User: The target is a plant peptidylprolyl isomerase.

Target sequence: MGQPNGKKATPGKQVMVSYTGKLQKNGEVFDSNKNGFNFLLGVGQVIKGWDVGVNGMRIGDKRKLTIPPSMGYGARGAGGDIPPNAWLTFDVKLLDVK

Starting nanobody, numbered sequentially along the chain: QVQLVETGGGLVQPGGSLRLSCTASGFTIGYSAMNWVRQAPGKGLEWLSGIDGLDGSTYYADSVKGRFTISRDNAKNTLYLQMNSLQPDDTAVYFCAKPSSFVGFWTDFISNMYYWGQGTQVTVSS

Folding the sequences together gives this model.
Amino acid sequence: MGQPNGKKATPGKQVMVSYTGKLQKNGEVFDSNKNGFNFLLGVGQVIKGWDVGVNGMRIGDKRKLTIPPSMGYGARGAGGDIPPNAWLTFDVKLLDVK
Amino acid sequence: QVQLVETGGGLVQPGGSLRLSCTASGFTIGYSAMNWVRQAPGKGLEWLSGIDGLDGSTYYADSVKGRFTISRDNAKNTLYLQMNSLQPDDTAVYFCAKPSSFVGFWTDFISNMYYWGQGTQVTVSS
């Protein structure tokens, strides 16, 4: 459980998350990062599903994001790991907000 | 088996130009965010430029904007940095680097860089 009054992820802030990403279709893990990944929230450094789904998290919060292709990697996909038009799920934990 | 190998460094006079190359293996460069980072003598790492793995949008630190150009050749799996108007302050070891994941389409945070090349020395001196 996260900290109810901890710092909140809002657009324009630097945030750090840990995550595991899976294809919804079969649960196959295509990526994970347990050490921390930093990005600027709400400015398109990451897929749209993350900019929307991380917004409002507080430090220590965990969310499961279900991301349609239009907010993920679309018809293009990403290499051999994410096929075209893939629905994605991410387990995300907010580690830090600056 | 991800490997990044930089080449093209050397000695150049102020005002000169160099093109650095970073040959990638073990992954497809066109789907990955790719970055150039440098370290001047006695200084920390400085992010210079990035190209995203989605539509190929490019990004630059203010210190190099207008002088440096990042590009890639997907057929050769190679990233480039064209450096123009070089000055002594550009003397550094130059690295190509990438994060380990697909979710960070572009990033100027050095803490996100997981794979690094060995670096190539650029020396700008009269």

Advisor: Every structure and every effect on binding described here is predicted by computation, not measured.

User: What does Phe105Arg do in the binder's CDR3 loop?

Advisor: Predicted affinity is much higher, and this variant becomes the parent sequence for the next step. Arginine keeps the backbone hydrogen bond to target Gln45 and the packing against Gln45, Val46 and Ile47, but gives up the ring's contact with Tyr73. Elsewhere, binder Ser101 and Asp108 gain hydrogen bonds to target Asp31 and Gln45, respectively, and binder Tyr31 reaches target Gly77. A flexible side chain may let the loop settle better than a rigid ring does.

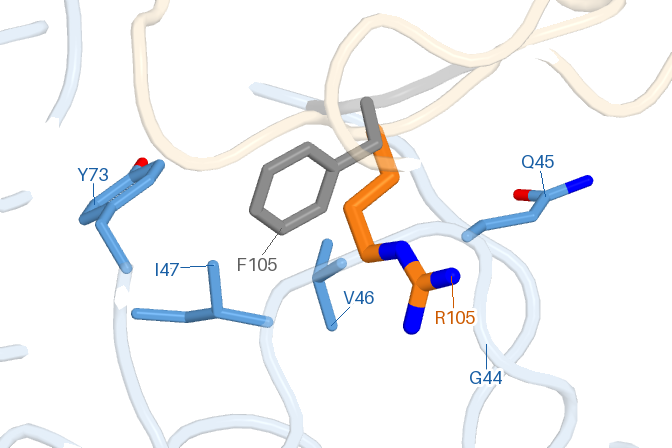
Phe105Arg beside target Gln45, Val46, Ile47 and Tyr73, with the old side chain gray, the new one orange and target residues blue. These views use one predicted model apiece and draw its polar contacts as dashes; some don't hold up in repeat predictions, and the text doesn't count them.

User: What about Gly104Asp with Thr107Ile, in the same loop?

Advisor: The modelled interface deteriorates, so neither is kept. Like the glycine, Asp104 only grazes target Phe37, Gln45 and Val46. Ile107 rests against target Phe37 and Gln45, whereas threonine made little contact. A charge near hydrophobic residues could outweigh that added packing, though the two effects cannot be separated.

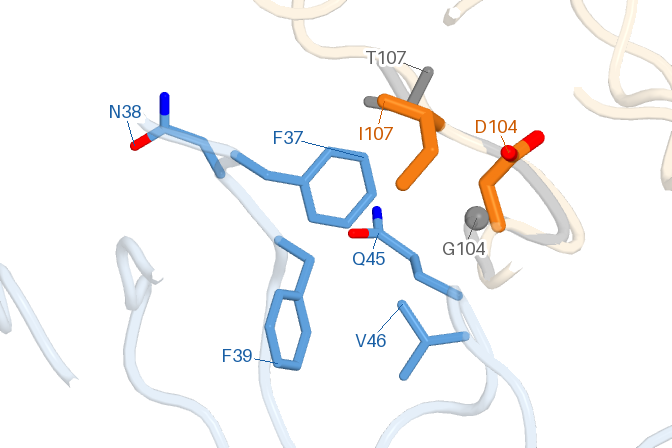
Gly104Asp and Thr107Ile near target Phe37, Asn38, Gln45 and Val46.

User: How does Asp52Tyr in CDR2 fare?

Advisor: It is expected to be a much weaker binder and is dropped. The aspartate just brushes target Gly44, and tyrosine finds no lasting partner. In CDR1, Gly30 loses its hydrogen bond to target Arg76, and Tyr31 loses contact with target Arg76 and Gly77, suggesting that the bulky ring disturbs the neighboring loop.

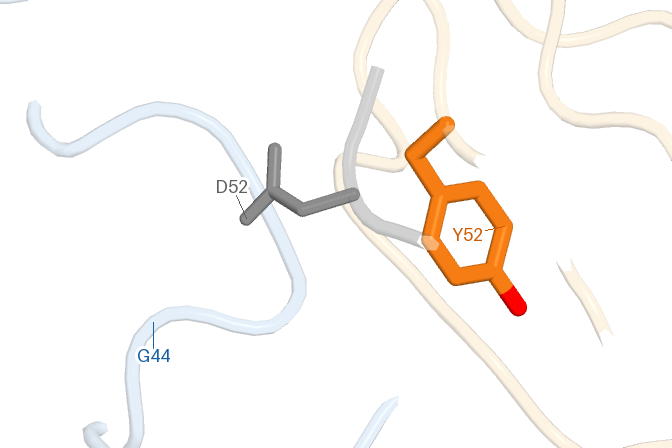
Asp52Tyr shown with target Gly44.

User: And Gly30Trp in CDR1 together with Arg105Val?

Advisor: Predicted affinity is about the same, and the parent sequence stays. Trp30 trades a backbone hydrogen bond to target Arg76 for packing against it. Val105 preserves arginine's contacts with target Gln45, Val46 and Ile47, which hints that a positive charge is not essential there.

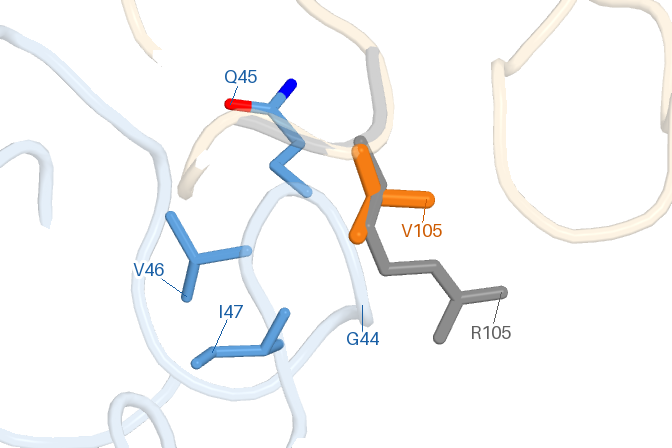
Arg105Val alongside target Gln45, Val46 and Ile47.

User: What happens with Phe102Pro and Gly104Ser in CDR3?

Advisor: The modelled interface improves, and both replacements enter the parent sequence. Proline still lies against target Phe30 and Asp31 and now also against Tyr73, although the Asp81 contact and the backbone hydrogen bond to target Asp31 disappear. Ser104 meets target Phe37, which glycine hardly reached. Both changes restrict backbone freedom and may steady the loop, but neither can be credited alone.

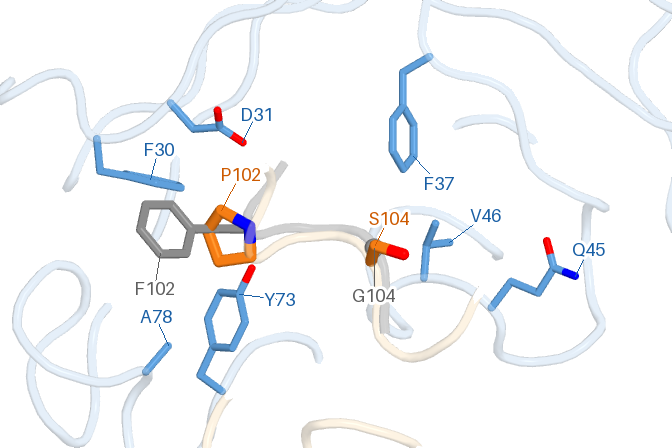
Phe102Pro and Gly104Ser among target Phe30, Asp31, Phe37 and Tyr73.

User: How about Pro102Tyr with Trp106Ser?

Advisor: This pair is far inferior by the score and is set aside. Tyr102 reaches further than proline, touching target Ala78, Asp81 and Ile82 and hydrogen bonding to Asp81. Ser106 keeps the backbone bond to target Gln45 but loses tryptophan's packing there, and binder Asp108 loses its bond to the same residue. The losses around Gln45 plausibly outweigh the gains.

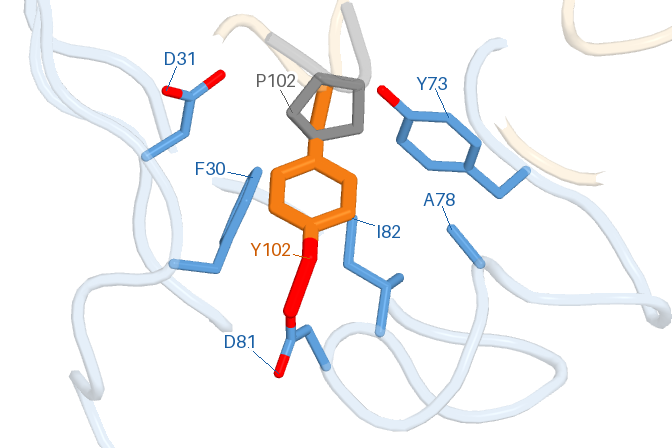
Pro102Tyr with target Phe30, Asp31, Ala78, Asp81 and Ile82.

User: What do Tyr31Asp and Trp106Tyr give?

Advisor: Predicted affinity is lower, so the parent sequence stands. Binder Tyr31 lies along the target loop from Arg76 to Gly79, and aspartate exchanges that broad contact for a salt bridge to Arg76. Tyr106 retains both the packing and the backbone bond with target Gln45. The salt bridge may not repay the lost surface, though the smaller ring at 106 could also matter.

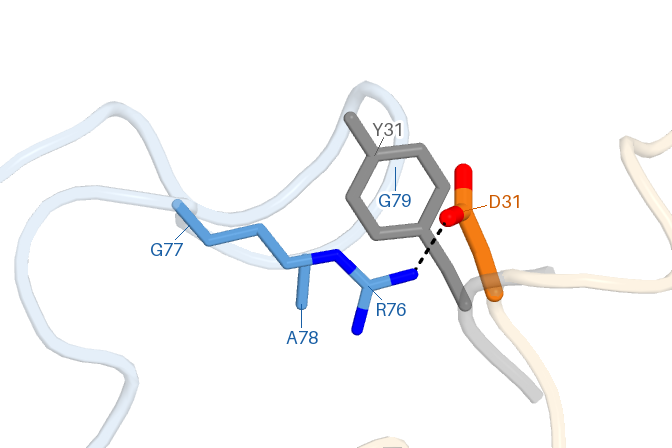
Tyr31Asp beside target Arg76, Gly77, Ala78 and Gly79.

User: And if Trp106Tyr is paired with Tyr31Glu?

Advisor: The modelled interface deteriorates sharply, and the pair is rejected. In place of tyrosine's packing, Glu31 makes only a hydrogen bond to the backbone of target Gly79. Tyr106 holds on to target Gln45 and also touches Gly44. Only residue 31 differs from the previous step, so glutamate appears less suitable than aspartate, perhaps because its extra length misplaces the charge for target Arg76.

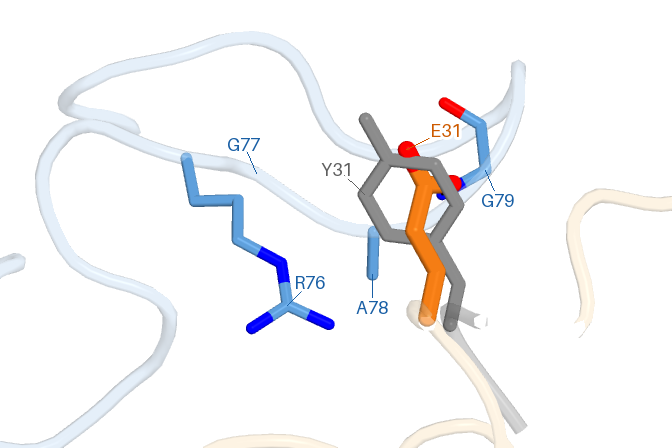
Tyr31Glu next to the target loop from Arg76 to Gly79.

User: What does Arg105Trp do on its own?

Advisor: A much weaker binder is expected, so arginine stays. The variant cannot be placed reliably on the target, leaving it unclear what becomes of the contacts with target Gln45, Val46 and Ile47. Together with the first step, this suggests that a large rigid ring fits poorly here.

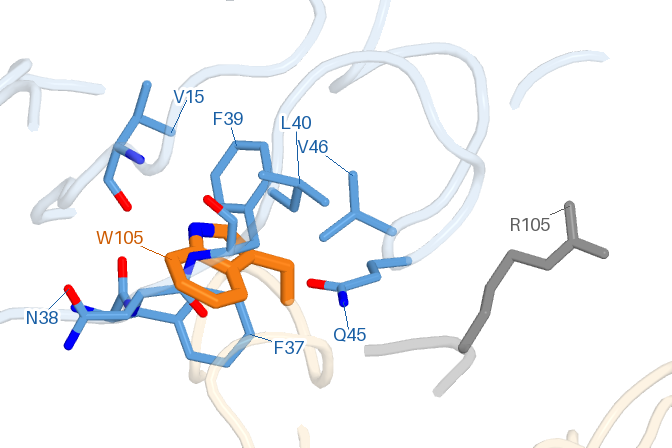
Arg105Trp laid onto the parent sequence's pose, near target Phe37, Phe39, Gln45 and Val46.

User: What about Ser104Gly with Arg105Tyr?

Advisor: Predicted affinity is far lower, and neither replacement is retained. In the parent sequence these positions touch target Phe37 and the stretch from Gln45 to Ile47, but the variant has no dependable binding geometry to compare. The result fits a dislike of aromatics at 105, although losing the serine may contribute.

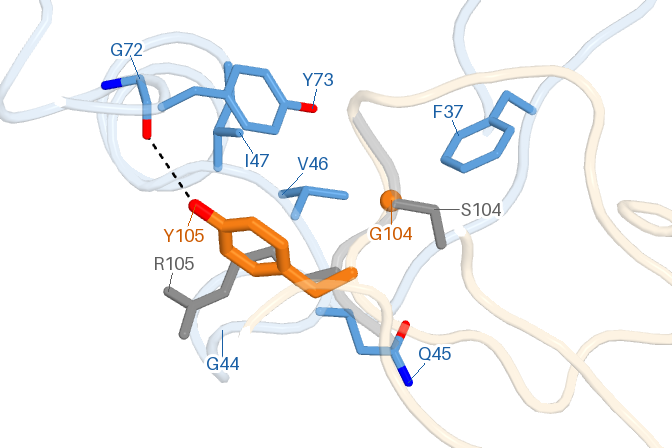
Ser104Gly and Arg105Tyr with target Phe37, Gln45, Ile47 and Tyr73.

User: How does Tyr31Asp do alongside Pro102Ile?

Advisor: It is roughly level by the score, leaving the parent sequence unchanged. The binder's new aspartate covers less of the target loop than tyrosine, but forms a salt bridge with Arg76 and both touches and hydrogen bonds to Gly79. Ile102 adds packing against target Ala78, Asp81 and Ile82 and restores the backbone bond to target Asp31. A gain at 102 may be offsetting a loss at 31.

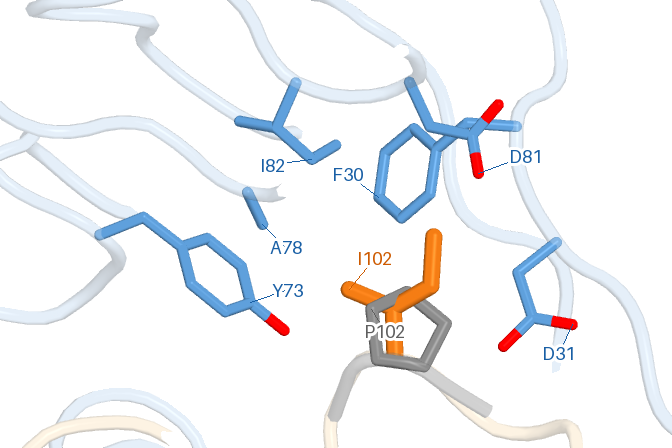
Pro102Ile among target Phe30, Tyr73, Ala78, Asp81 and Ile82.

User: And Tyr31Pro with Pro102Glu?

Advisor: This variant is expected to be a far weaker binder and is discarded. Its pose is too uncertain for contacts to explain why. Possible causes are removing the ring from the target's Arg76 loop and bringing a negative charge close to target Asp31 and Asp81.

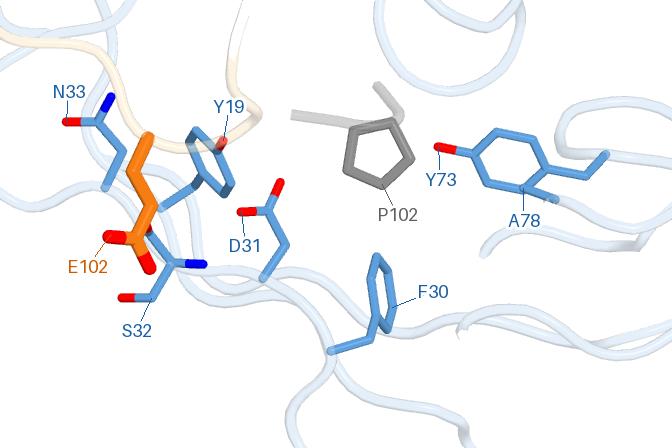
Pro102Glu laid onto the parent sequence's pose, near target Tyr19, Phe30, Asp31 and Tyr73.

User: What is the effect of Asp108Gly in CDR3?

Advisor: Predicted affinity is much lower, so aspartate remains. Glycine loses the hydrogen bond to target Gln45, and a new contact between binder Phe109 and target Leu40 does not compensate. This single replacement shows that Asp108 matters in the model, probably through that bond, though glycine may also loosen the loop.

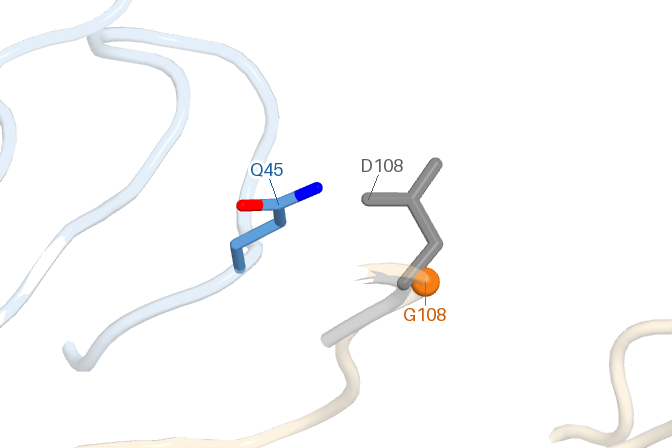
Asp108Gly beside target Gln45.

User: What comes of Gly53Ala in CDR2 with Asn112Asp in CDR3?

Advisor: The modelled interface is about as good as before, and neither is adopted. Ala53 keeps the backbone hydrogen bond to target Arg76. Asp112 still touches target Phe37 and bonds to the backbone of Asn38, now packing against that residue too. Both changes seem mild enough to preserve the existing interactions.

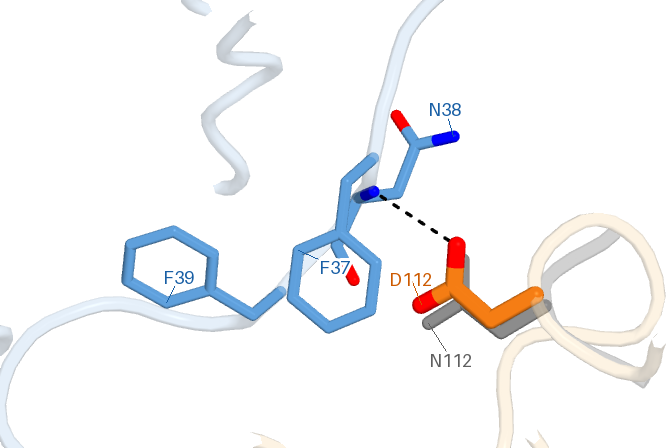
Asn112Asp near target Phe37, Asn38 and Phe39.

User: And Ile29Val in CDR1?

Advisor: Predicted affinity is essentially unchanged, and the parent sequence keeps isoleucine. Neither side chain makes sustained contact with the target, which is probably why a slightly smaller one matters little.

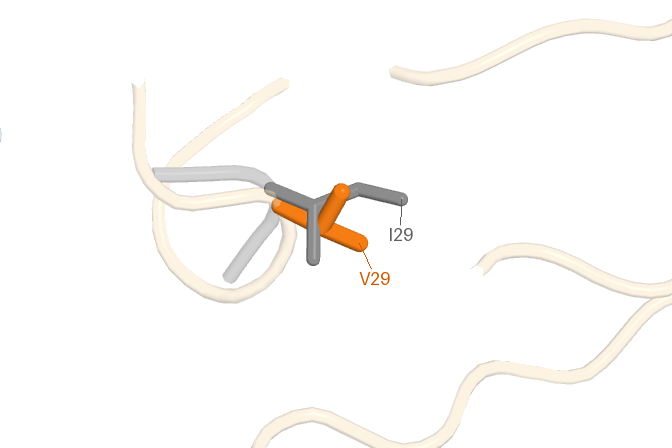
Ile29Val, with no target residue close enough to be drawn.

User: How do Gly53Ser and Pro102Leu fare?

Advisor: The pair is superior by the score and joins the parent sequence. Ser53 maintains the backbone bond to target Arg76. Leu102 gives up proline's packing against target Tyr73, but keeps Phe30 and Asp31, reaches Asp81 and Ile82, and bonds through its backbone to both Asp31 and Tyr73. Binder Val103 gains contact with target Ile47, while binder Ser101 gains target Phe37 and loses its bond to target Asp31. Leucine may fill this partly hydrophobic patch better, though its effect is not isolated from serine's.

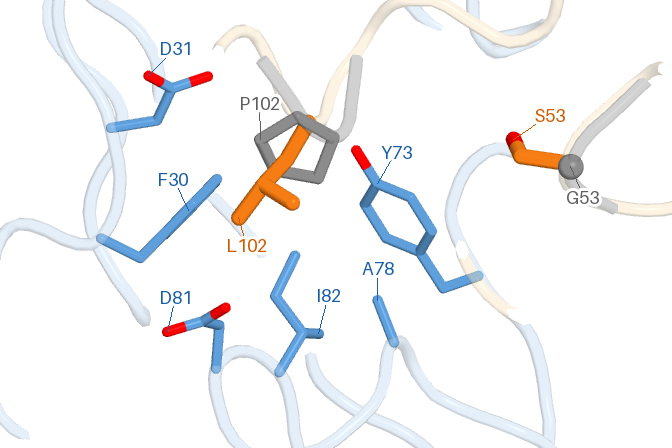
Pro102Leu and Gly53Ser, with target Phe30, Asp31, Tyr73, Asp81 and Ile82.

User: What about Tyr31Asp with Arg105Phe?

Advisor: The modelled interface deteriorates, so both are dropped. The aspartate has no stable contact where tyrosine lay against target Arg76, Ala78 and Gly79, and binder Gly30 and Ser53 lose their bonds to Arg76. Phe105 keeps the backbone bond to target Gln45 but packs only against Val46 and Ile47. Either replacement could be responsible.

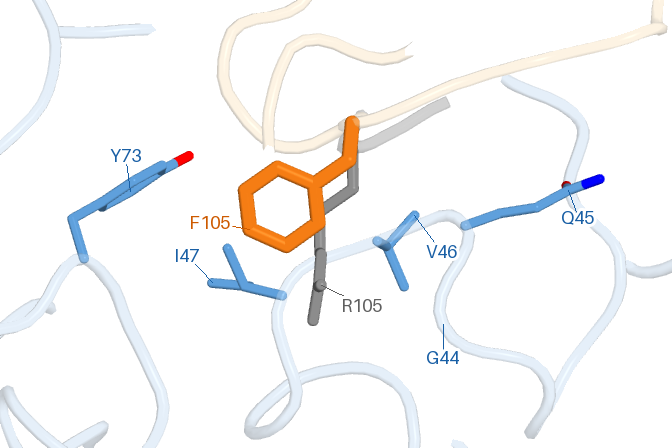
Arg105Phe beside target Gln45, Val46, Ile47 and Tyr73.

User: Which variant ranks highest overall?

Advisor: It carries Gly53Ser, Phe102Leu, Gly104Ser and Phe105Arg relative to the start. Its predicted affinity is much higher than the starting nanobody's, and its interface is modelled with confidence.

Its sequence is: QVQLVETGGGLVQPGGSLRLSCTASGFTIGYSAMNWVRQAPGKGLEWLSGIDSLDGSTYYADSVKGRFTISRDNAKNTLYLQMNSLQPDDTAVYFCAKPSSLVSRWTDFISNMYYWGQGTQVTVSS

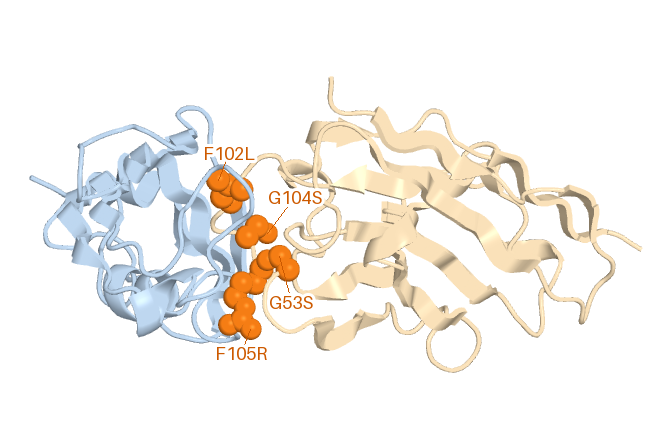
The whole complex, with the target pale blue, the binder pale orange and the side chains that differ from the start as orange spheres.

User: What does this target want from a binder?

Advisor: The predictions favor an interface carried mainly by CDR3. An aliphatic side chain such as leucine at 102 suits the patch around target Phe30 and Ile82, although that evidence comes from paired replacements. Binder Val103 sits among hydrophobic target residues Phe37, Ile47, Trp50 and Phe90, with a small, neutral serine beside it at 104. Binder Phe109, Ser111 and Asn112 line the target strand around Asn38.

At target Gln45, the models favor a non-aromatic residue such as arginine at binder position 105, a large ring at 106 and a hydrogen-bonding aspartate at 108. The target's Arg76 loop is held by binder Tyr31 and the backbones of positions 30 and 53.

The predictions argue most clearly against aromatics at 105, tyrosine at 52 and glycine at 108. Less certainly, because these changes come in pairs, they disfavor acidic residues at 31, 102 and 104, proline at 31 and a small side chain at 106.